A two-helix minibinder against a DCD domain protein from Aegilops tauschii

The site on this target, a DCD domain-containing protein from Aegilops tauschii subsp. strangulata, posed a problem of mixed chemistry. Its strands and a neighbouring helix presented aromatic and aliphatic side chains, while the surrounding loops carried charges of both signs and exposed backbone groups. A binder had to cover the nonpolar surface and also accommodate its polar rim. All structures and outcomes described here were computed, and experiments might show different effects on binding.

Target sequence: VPRNKIDTPPTHHTNRQASSLAAGARTMRFQGPRCSFREDATDMAGAIFMSNSETRDHCFNTGVFGLPPEYGPFVANVKQGMPLFLFDYTFRKLYGVFEAASDGGMDISRTAFRSTGRTYPAQVCFNIVWKCRPLTEDEFFPAIEENYYISKKFYFDLSYQQVC

Starting binder sequence: MESPEELEERLERLQKRVEQMYKLIDLFAKRMVDEDPEELEKRIKQKPRMFRRIDDVLENFVEKILKQ

Backbone model:
Amino acid sequence: VPRNKIDTPPTHHTNRQASSLAAGARTMRFQGPRCSFREDATDMAGAIFMSNSETRDHCFNTGVFGLPPEYGPFVANVKQGMPLFLFDYTFRKLYGVFEAASDGGMDISRTAFRSTGRTYPAQVCFNIVWKCRPLTEDEFFPAIEENYYISKKFYFDLSYQQVC
Amino acid sequence: MESPEELEERLERLQKRVEQMYKLIDLFAKRMVDEDPEELEKRIKQKPRMFRRIDDVLENFVEKILKQ
């Protein structure tokens, strides 16, 4: 039964941890959904990328947002011209407004995060549309409140793949 | 081929995400008011470009529905 894999339809189902904060971390009815992984790019209006303080500085120095390799499918949905934002989870600040200067892809810049000692190959180039002081969480929370799935965590893509 | 109900659900989700996008953009625009009103005016003229991109997403989705 295709219940809980990428391709599964069902009922979403069984481990619907819709609002349970701790249950999101449990492996009970495992993430099974099938859901709408890799939805068509037309379903994605924009994206929030994530960073800590160190990688945030690298993003601005290189003009590249980057995520670990497992985010390749998410980043592949980013298309040139798409609105982007950057969340610094260390200070919980949201930076904007940016736009994608490239389609998302793997290893667009092999050097962008090299000095961090880690790899962030799921990347997109960006331009600064508006250079603004960042928003605090209290300021931006109402706009994306429905994306939160646990009290301090929210889905970072505005078309979050696979809520399921 | 998606059912009409499935297409309506996708459209509603997309519209909601576009609304969230506009809300975030509006918050950043208000943030800029305190920095430089003249620069803000210049940046607002650029905003139509970004709105056009978002509108293109909605138009492409609607166009896909109509071709079915």
């Amino acid at each position: 039964v295709p219940r809980n894999k990428i391709d599964t339809p069902p009922t979403h189902h069984t481990n619907r941890q819709a609002s349970s904060l701790a249950a999101g971390a449990r492996t009970m009815r495992f993430q099974g959904p099938r859901c709408s992984f890799r939805e068509d790019a037309t379903d994605m209006a924009g994206a929030i990328f994530m960073s800590n303080s160190e990688t945030r500085d690298h993003c601005f120095n290189t003009g590249v947002f980057g995520l670990p390799p497992e985010y390749g499918p998410f980043v592949a949905n980013v298309k040139q011209g798409m609105p982007l934002f950057l969340f610094d989870y260390t200070f919980r600040k949201l930076y904007g407004v940016f736009e994608a200067a490239s389609d998302g892809g793997m290893d667009i810049s092999r050097t962008a995060f090299r000095s961090t000692g880690r790899t962030y190959p799921a990347q997109v180039c960006f331009n600064i549309v508006w250079k603004c002081r960042p928003l605090t969480e209290d300021e931006f929370f109402p706009a994306i409140e429905e994306n939160y799935y646990i009290s301090k965590k929210f889905y970072f893509d505005l078309s979050y793949q696979q809520v399921c | 081929m998606e059912s009409p109900e499935e297409l309506e659900e996708r459209l509603e989700r997309l519209q909601k995400r576009v609304e969230q996008m506009y809300k975030l953009i509006d918050l950043f625009a208000k943030r800029m008011v305190d920095e430089d009103p003249e620069e803000l005016e210049k940046r607002i003229k650029q905003k139509p470009r970004m709105f056009r991109r978002i509108d293109d997403v909605l138009e492409n989705f609607v166009e896909k529905i109509l071709k079915q």

1. The substitution M21->F, in the binder's first helix, was predicted to be neutral. Methionine had lain against target residues A45, G46, P83, F85 and L158, of which phenylalanine kept only F85. The binder moved and its I25 reached target V97, which may have compensated. The starting design remained the running best.

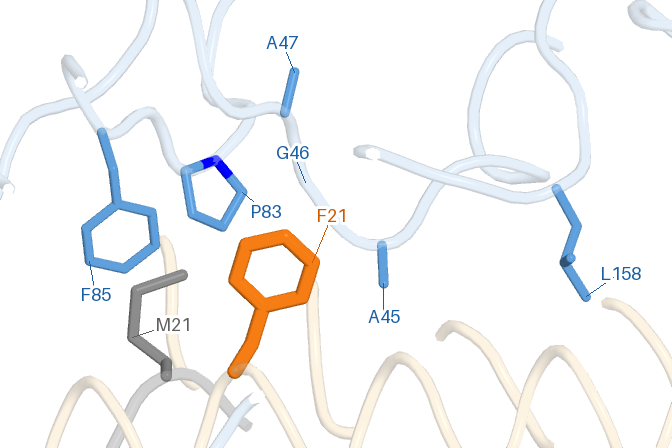
M21->F is shown with the old side chain in gray, the new one in orange and target residues, including A45, P83 and F85, in blue. The close-ups each come from a single predicted structure, whose polar contacts are dashed; some don't hold up in repeat predictions, and the text doesn't count them.

2. In the second helix, R43->D was predicted to be tolerated, without benefit. Arginine had rested on target W130 and hydrogen-bonded to it through its backbone, whereas aspartate only grazed that area. A new salt bridge from binder E35 to target R133 in the altered pose possibly offset this. Arginine was retained.

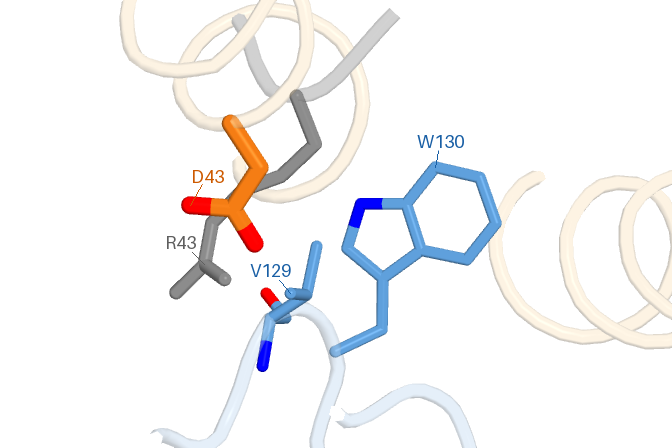
R43->D appears beside target V129 and W130, with the old binder overlaid on the new pose.

3. I25->Y, in the first helix, brought no predicted change and was set aside. Isoleucine had touched target W130, and the larger tyrosine also reached P83, F85 and V97. Broader nonpolar contact was apparently not enough to make a better candidate.

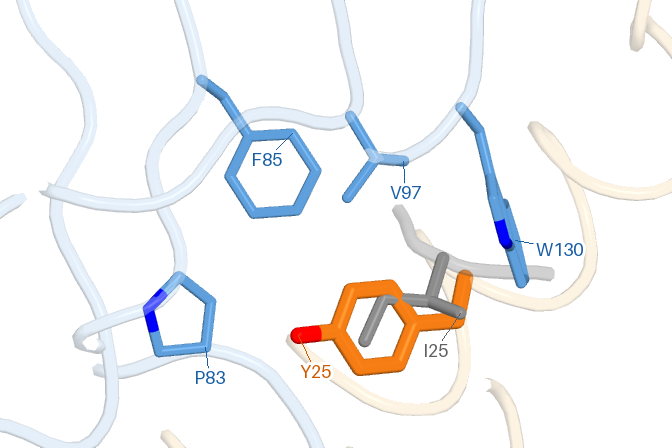
I25->Y is seen among target P83, F85, V97 and W130, with the old binder superposed on the new pose.

4. R31->N, at the end of the first helix, produced a predicted gain. Arginine had formed a salt bridge with target E139 but sat near the positive charge of target R133. Asparagine gave up the bridge and hydrogen-bonded to R133, including backbone to backbone. This pairing probably mattered more than relief of repulsion alone, since candidate 3 had also separated the like charges without benefit. N31 was carried forward.

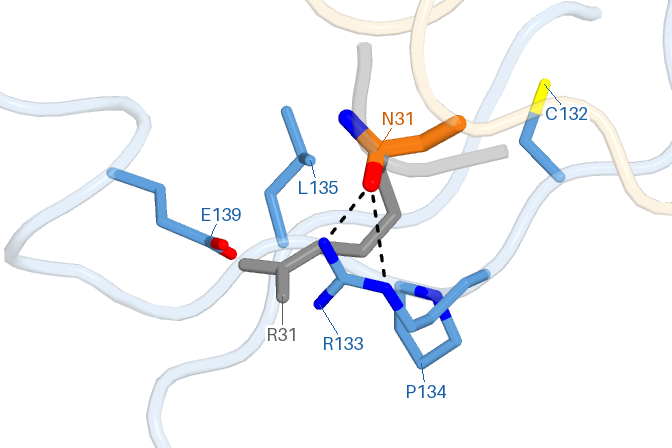
R31->N is shown with target R133, L135 and E139.

5. In the binder's connecting loop, M32->I was predicted to be neutral against the new running best. Isoleucine kept methionine's contact with target W130 but lost C132, while binder I54 met target P83. The substitution was not adopted.

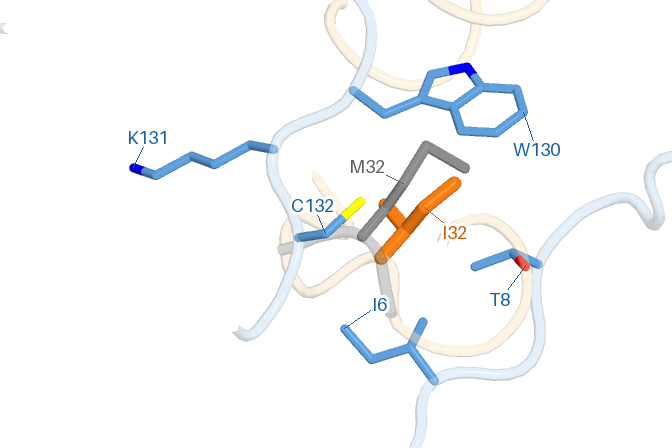
M32->I lies near target W130, K131 and C132, with the old binder overlaid on the new pose.

6. Neither a gain nor a loss was predicted for R17->Q in the first helix. Arginine had contacted target L158 and hydrogen-bonded to the backbone of S159. Glutamine bonded to the backbone of target A45 instead, in what seemed an even exchange, and the running best kept arginine.

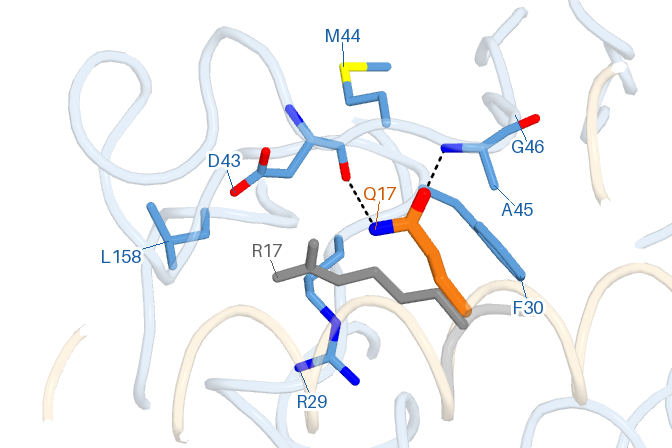
R17->Q is drawn with target M44, A45, G46 and L158.

7. The loop substitution M32->L was predicted to be tolerated, but offered no advantage and was dropped. Like isoleucine, leucine touched target W130 without reaching C132. Together, these candidates suggested that methionine's extra reach counted for little.

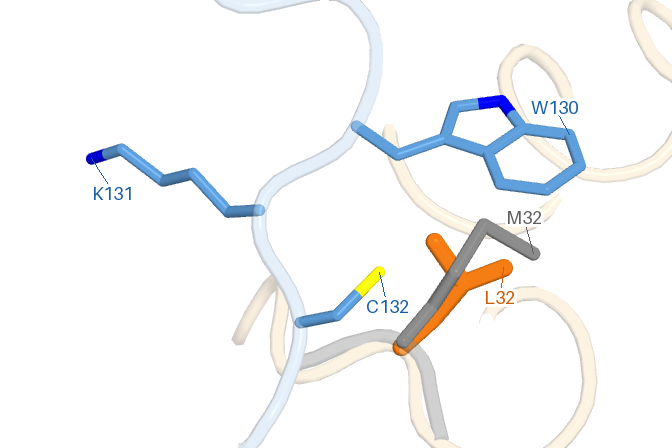
M32->L appears alongside target W130, K131 and C132.

8. R43->I, in the second helix, was predicted to be damaging and was rejected. Isoleucine still met target W130, but the backbone hydrogen bond disappeared. As the binder moved, its N31 and V33 lost their backbone pairing with target R133 and K131, respectively. Aspartate had earlier given up the W130 bond without penalty, so the disrupted pairing was the likelier cause.

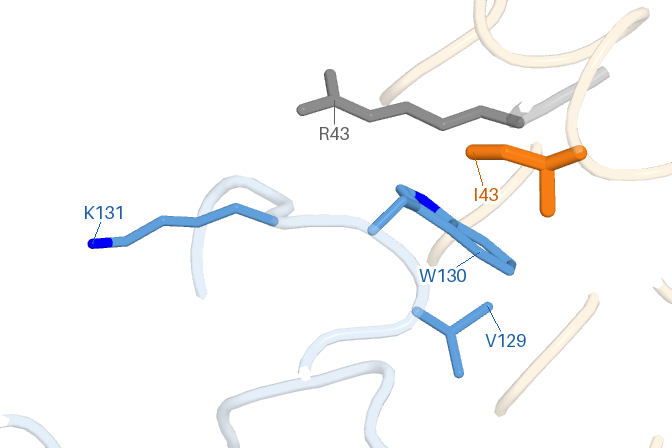
R43->I is shown next to target V129, W130 and K131.

9. The prediction for R13->N, in the first helix, was essentially unchanged. Asparagine removed a positive charge from the vicinity of target R38 and touched target Y160, as did binder R17. These contacts did not explain the lack of benefit, and R13 stayed.

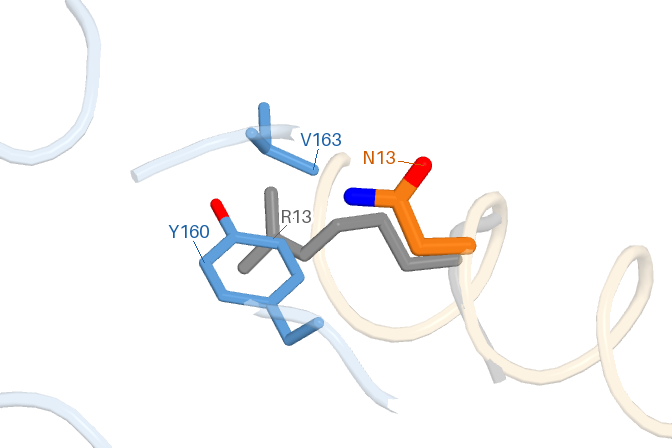
R13->N is seen with target Y160 and V163, with the old binder superposed on the new pose.

10. At the binder's amino terminus, M1->S was predicted to be neutral and was not kept. Neither residue engaged the target consistently, as suited a position outside the interface.

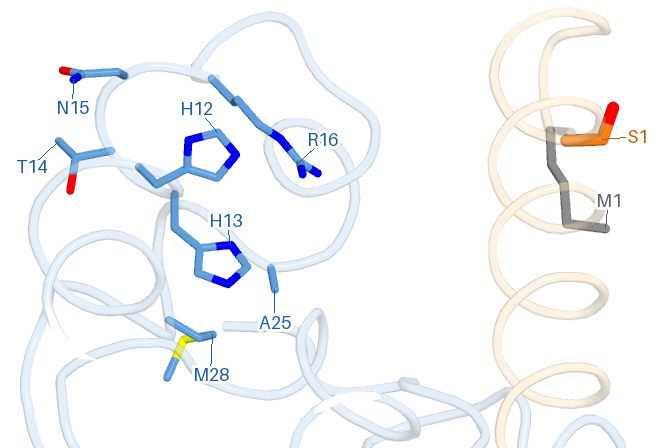
M1->S is displayed with target residues including H12, H13 and R16.

11. R10->H, early in the first helix, was predicted to be tolerated with no gain. Arginine's salt bridges to target D40 and D43 gave way to a hydrogen bond from histidine to D43. This acidic loop appeared to accept either kind of polar partner. The running best was unchanged.

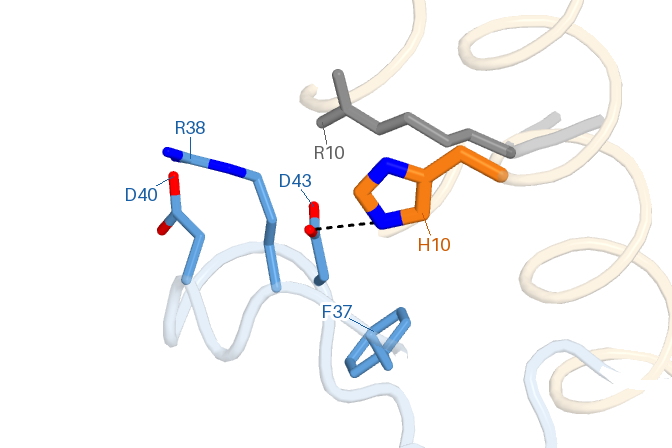
R10->H is shown near target R38, D40 and D43.

12. Combining E2->D in the amino-terminal loop with V57->T in the second helix made no predicted difference. Binder position 2 had no lasting contact in either form. Threonine, similar in shape to valine but more polar, kept target A45 and lost D43, while binder R13 and I54 picked up target Q162 and P83. Neither substitution was retained.

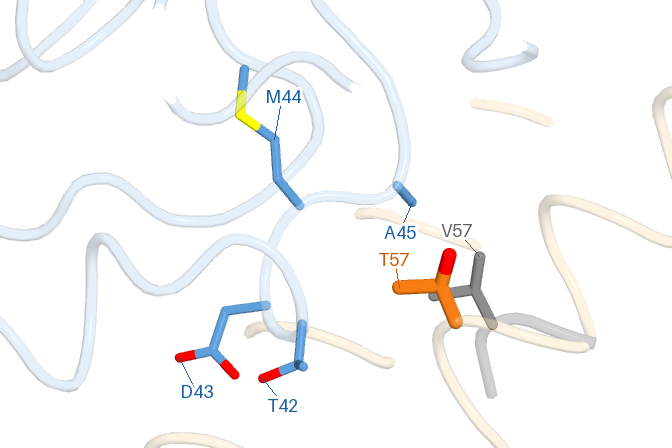
V57->T appears beside target D43, M44 and A45.

13. Q20->Y in the first helix and R53->Y in the second were together predicted to be advantageous. Binder Y20 stayed against target I144 and replaced a hydrogen bond to N147 with close packing. Binder Y53 gave up arginine's bonds to the target backbone at Q80 and G81 and lay along G81, M82 and P83. In the adjusted pose, binder M50 and I54 also reached P83. Better burial of nonpolar surface was a plausible cause, although neither tyrosine could be credited alone. Both entered the running best.

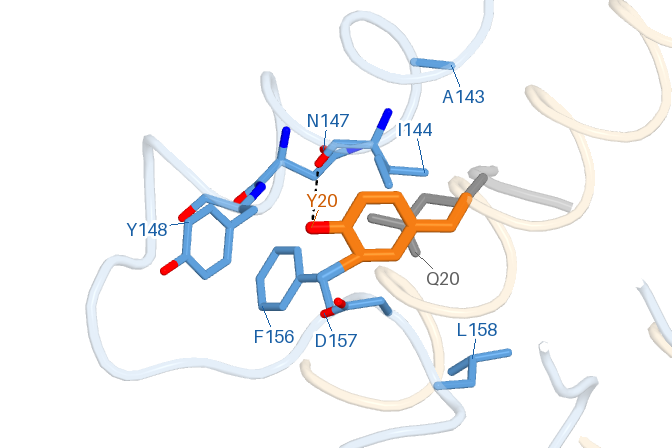
Q20->Y is drawn among target A143, I144, N147 and Y148.

14. E19->R, in the first helix, was predicted to be neutral despite reversing a charge. Neither side chain held on to the target. The binder resettled, bringing its L27 to target F140 and its R43 to the backbone of target V129, but the candidate was not carried forward.

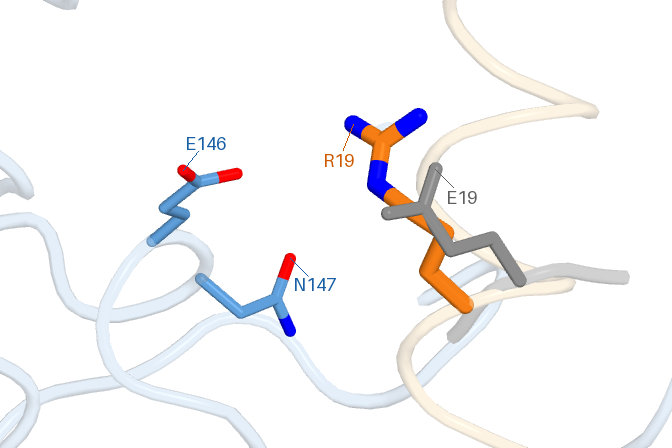
E19->R is shown with target E146 and N147.

15. A predicted loss followed from Y20->K in the first helix combined with R43->E in the second. Lysine hydrogen-bonded to target N147 but no longer covered I144, and glutamate lost the backbone bond to target W130 as the binder moved. Uncovering I144 may have been costly, given that an acid at binder position 43 had been tolerated earlier, but the effects were not separated. Both were discarded.

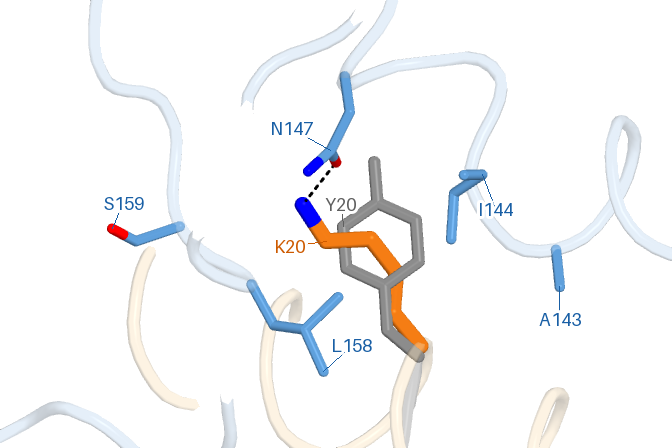
Y20->K is seen near target I144 and N147, with the old binder overlaid on the new pose.

16. R17->Q, now made in the binder carrying Y20 and Y53, gave a predicted gain. Here the first-helix arginine touched target L158 but had already lost its bond to S159. Glutamine settled against target M44 and A45 and hydrogen-bonded to the backbone of A45 and G46, a role suited to an amide. With the accompanying movement, binder L27 reached target F140, and binder Q46 and M50 reached target V129. The substitution seemingly sacrificed less and recovered more than in candidate 6, and it joined the running best.

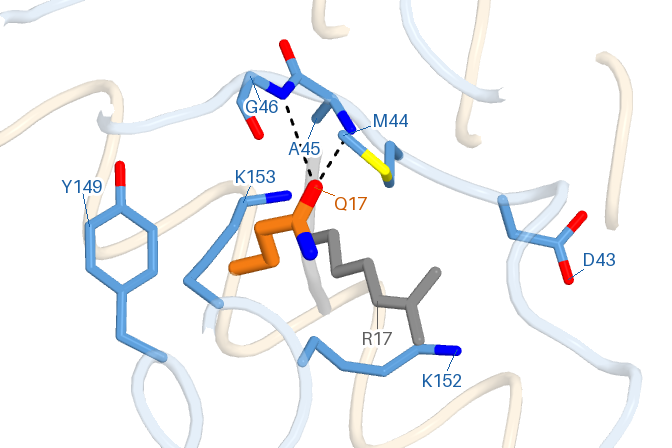
R17->Q is displayed beside target D43, M44, A45 and G46.

17. Y20->E in the first helix, together with M50->Y in the second, caused a large predicted loss. Glutamate kept target I144 but lost E146, whose negative charge may have repelled it. Binder M50 had fitted among target P83, V97, V129 and W130, whereas the more rigid tyrosine met only V129. Hydrogen bonds from binder Q17 to target G46 and from binder R43 to target W130 also vanished. Either substitution or both could have been responsible, and neither was kept.

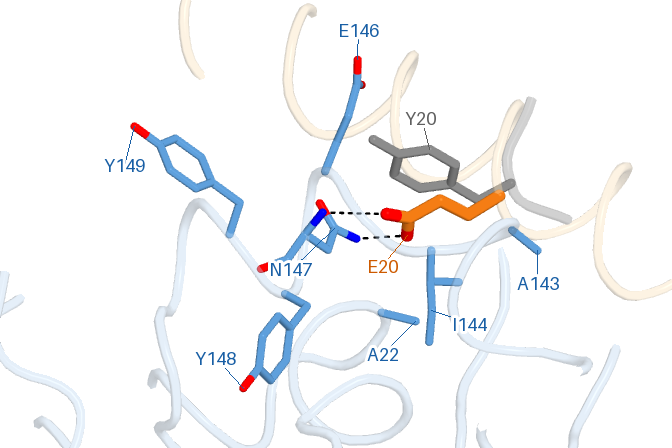
Y20->E appears with target I144, E146 and N147.

18. F28->H, in the first helix, was predicted to be severely damaging. Phenylalanine had occupied a pocket lined by target F85, L94, Y95, G96, V97, W130, C132 and L135. Histidine made no persistent contact, and the displaced binder also lost Q17's contacts with target M44, A45 and G46. The smaller, more polar ring was probably a poor match for this hydrophobic hollow. F28 was retained.

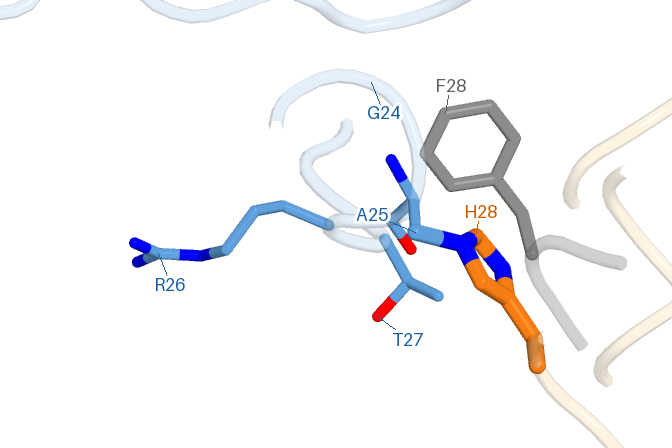
F28->H is shown with target G24, A25, R26 and T27, with the old binder superposed on the new pose.

The best design overall was candidate 16, which carried R17->Q, Q20->Y, R31->N and R53->Y. It represented a large predicted gain over the start, and its interface was modelled with confidence.

Final binder sequence: MESPEELEERLERLQKQVEYMYKLIDLFAKNMVDEDPEELEKRIKQKPRMFRYIDDVLENFVEKILKQ

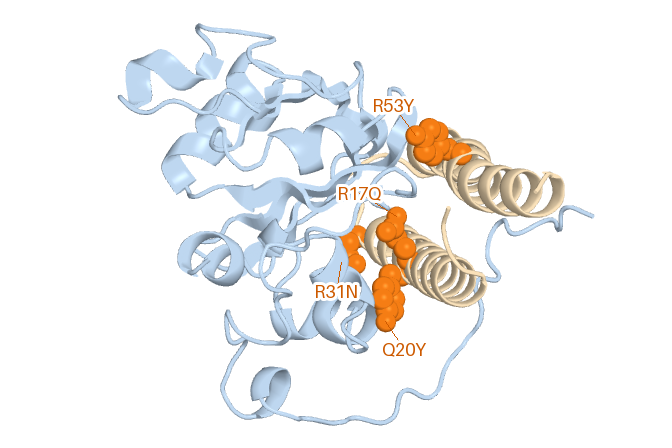
The whole final complex is shown with the target in pale blue, the binder in pale orange and the side chains that differ from the start as orange spheres.

The predictions favored a binder with a hydrophobic centre and hydrogen bonds to the target backbone on either side. At the centre, binder F28 filled the pocket, with nonpolar M21, L24, I25 and M50 covering the surface around target P83, F85 and W130. Tyrosines at binder positions 20 and 53, favored as a pair, extended that cover. At the edges, neutral amides were preferred to arginine: binder N31 against target R133 and, once the tyrosines were present, binder Q17 against target A45 and G46. Binder positions 1, 2, 10, 13, 19, 21, 25, 32 and 57 accepted the alternatives tried without predicted benefit. The changes to avoid were histidine at binder position 28, isoleucine at 43, and a charged residue at 20 in the pairings tested, Y20->K with R43->E and especially Y20->E with M50->Y.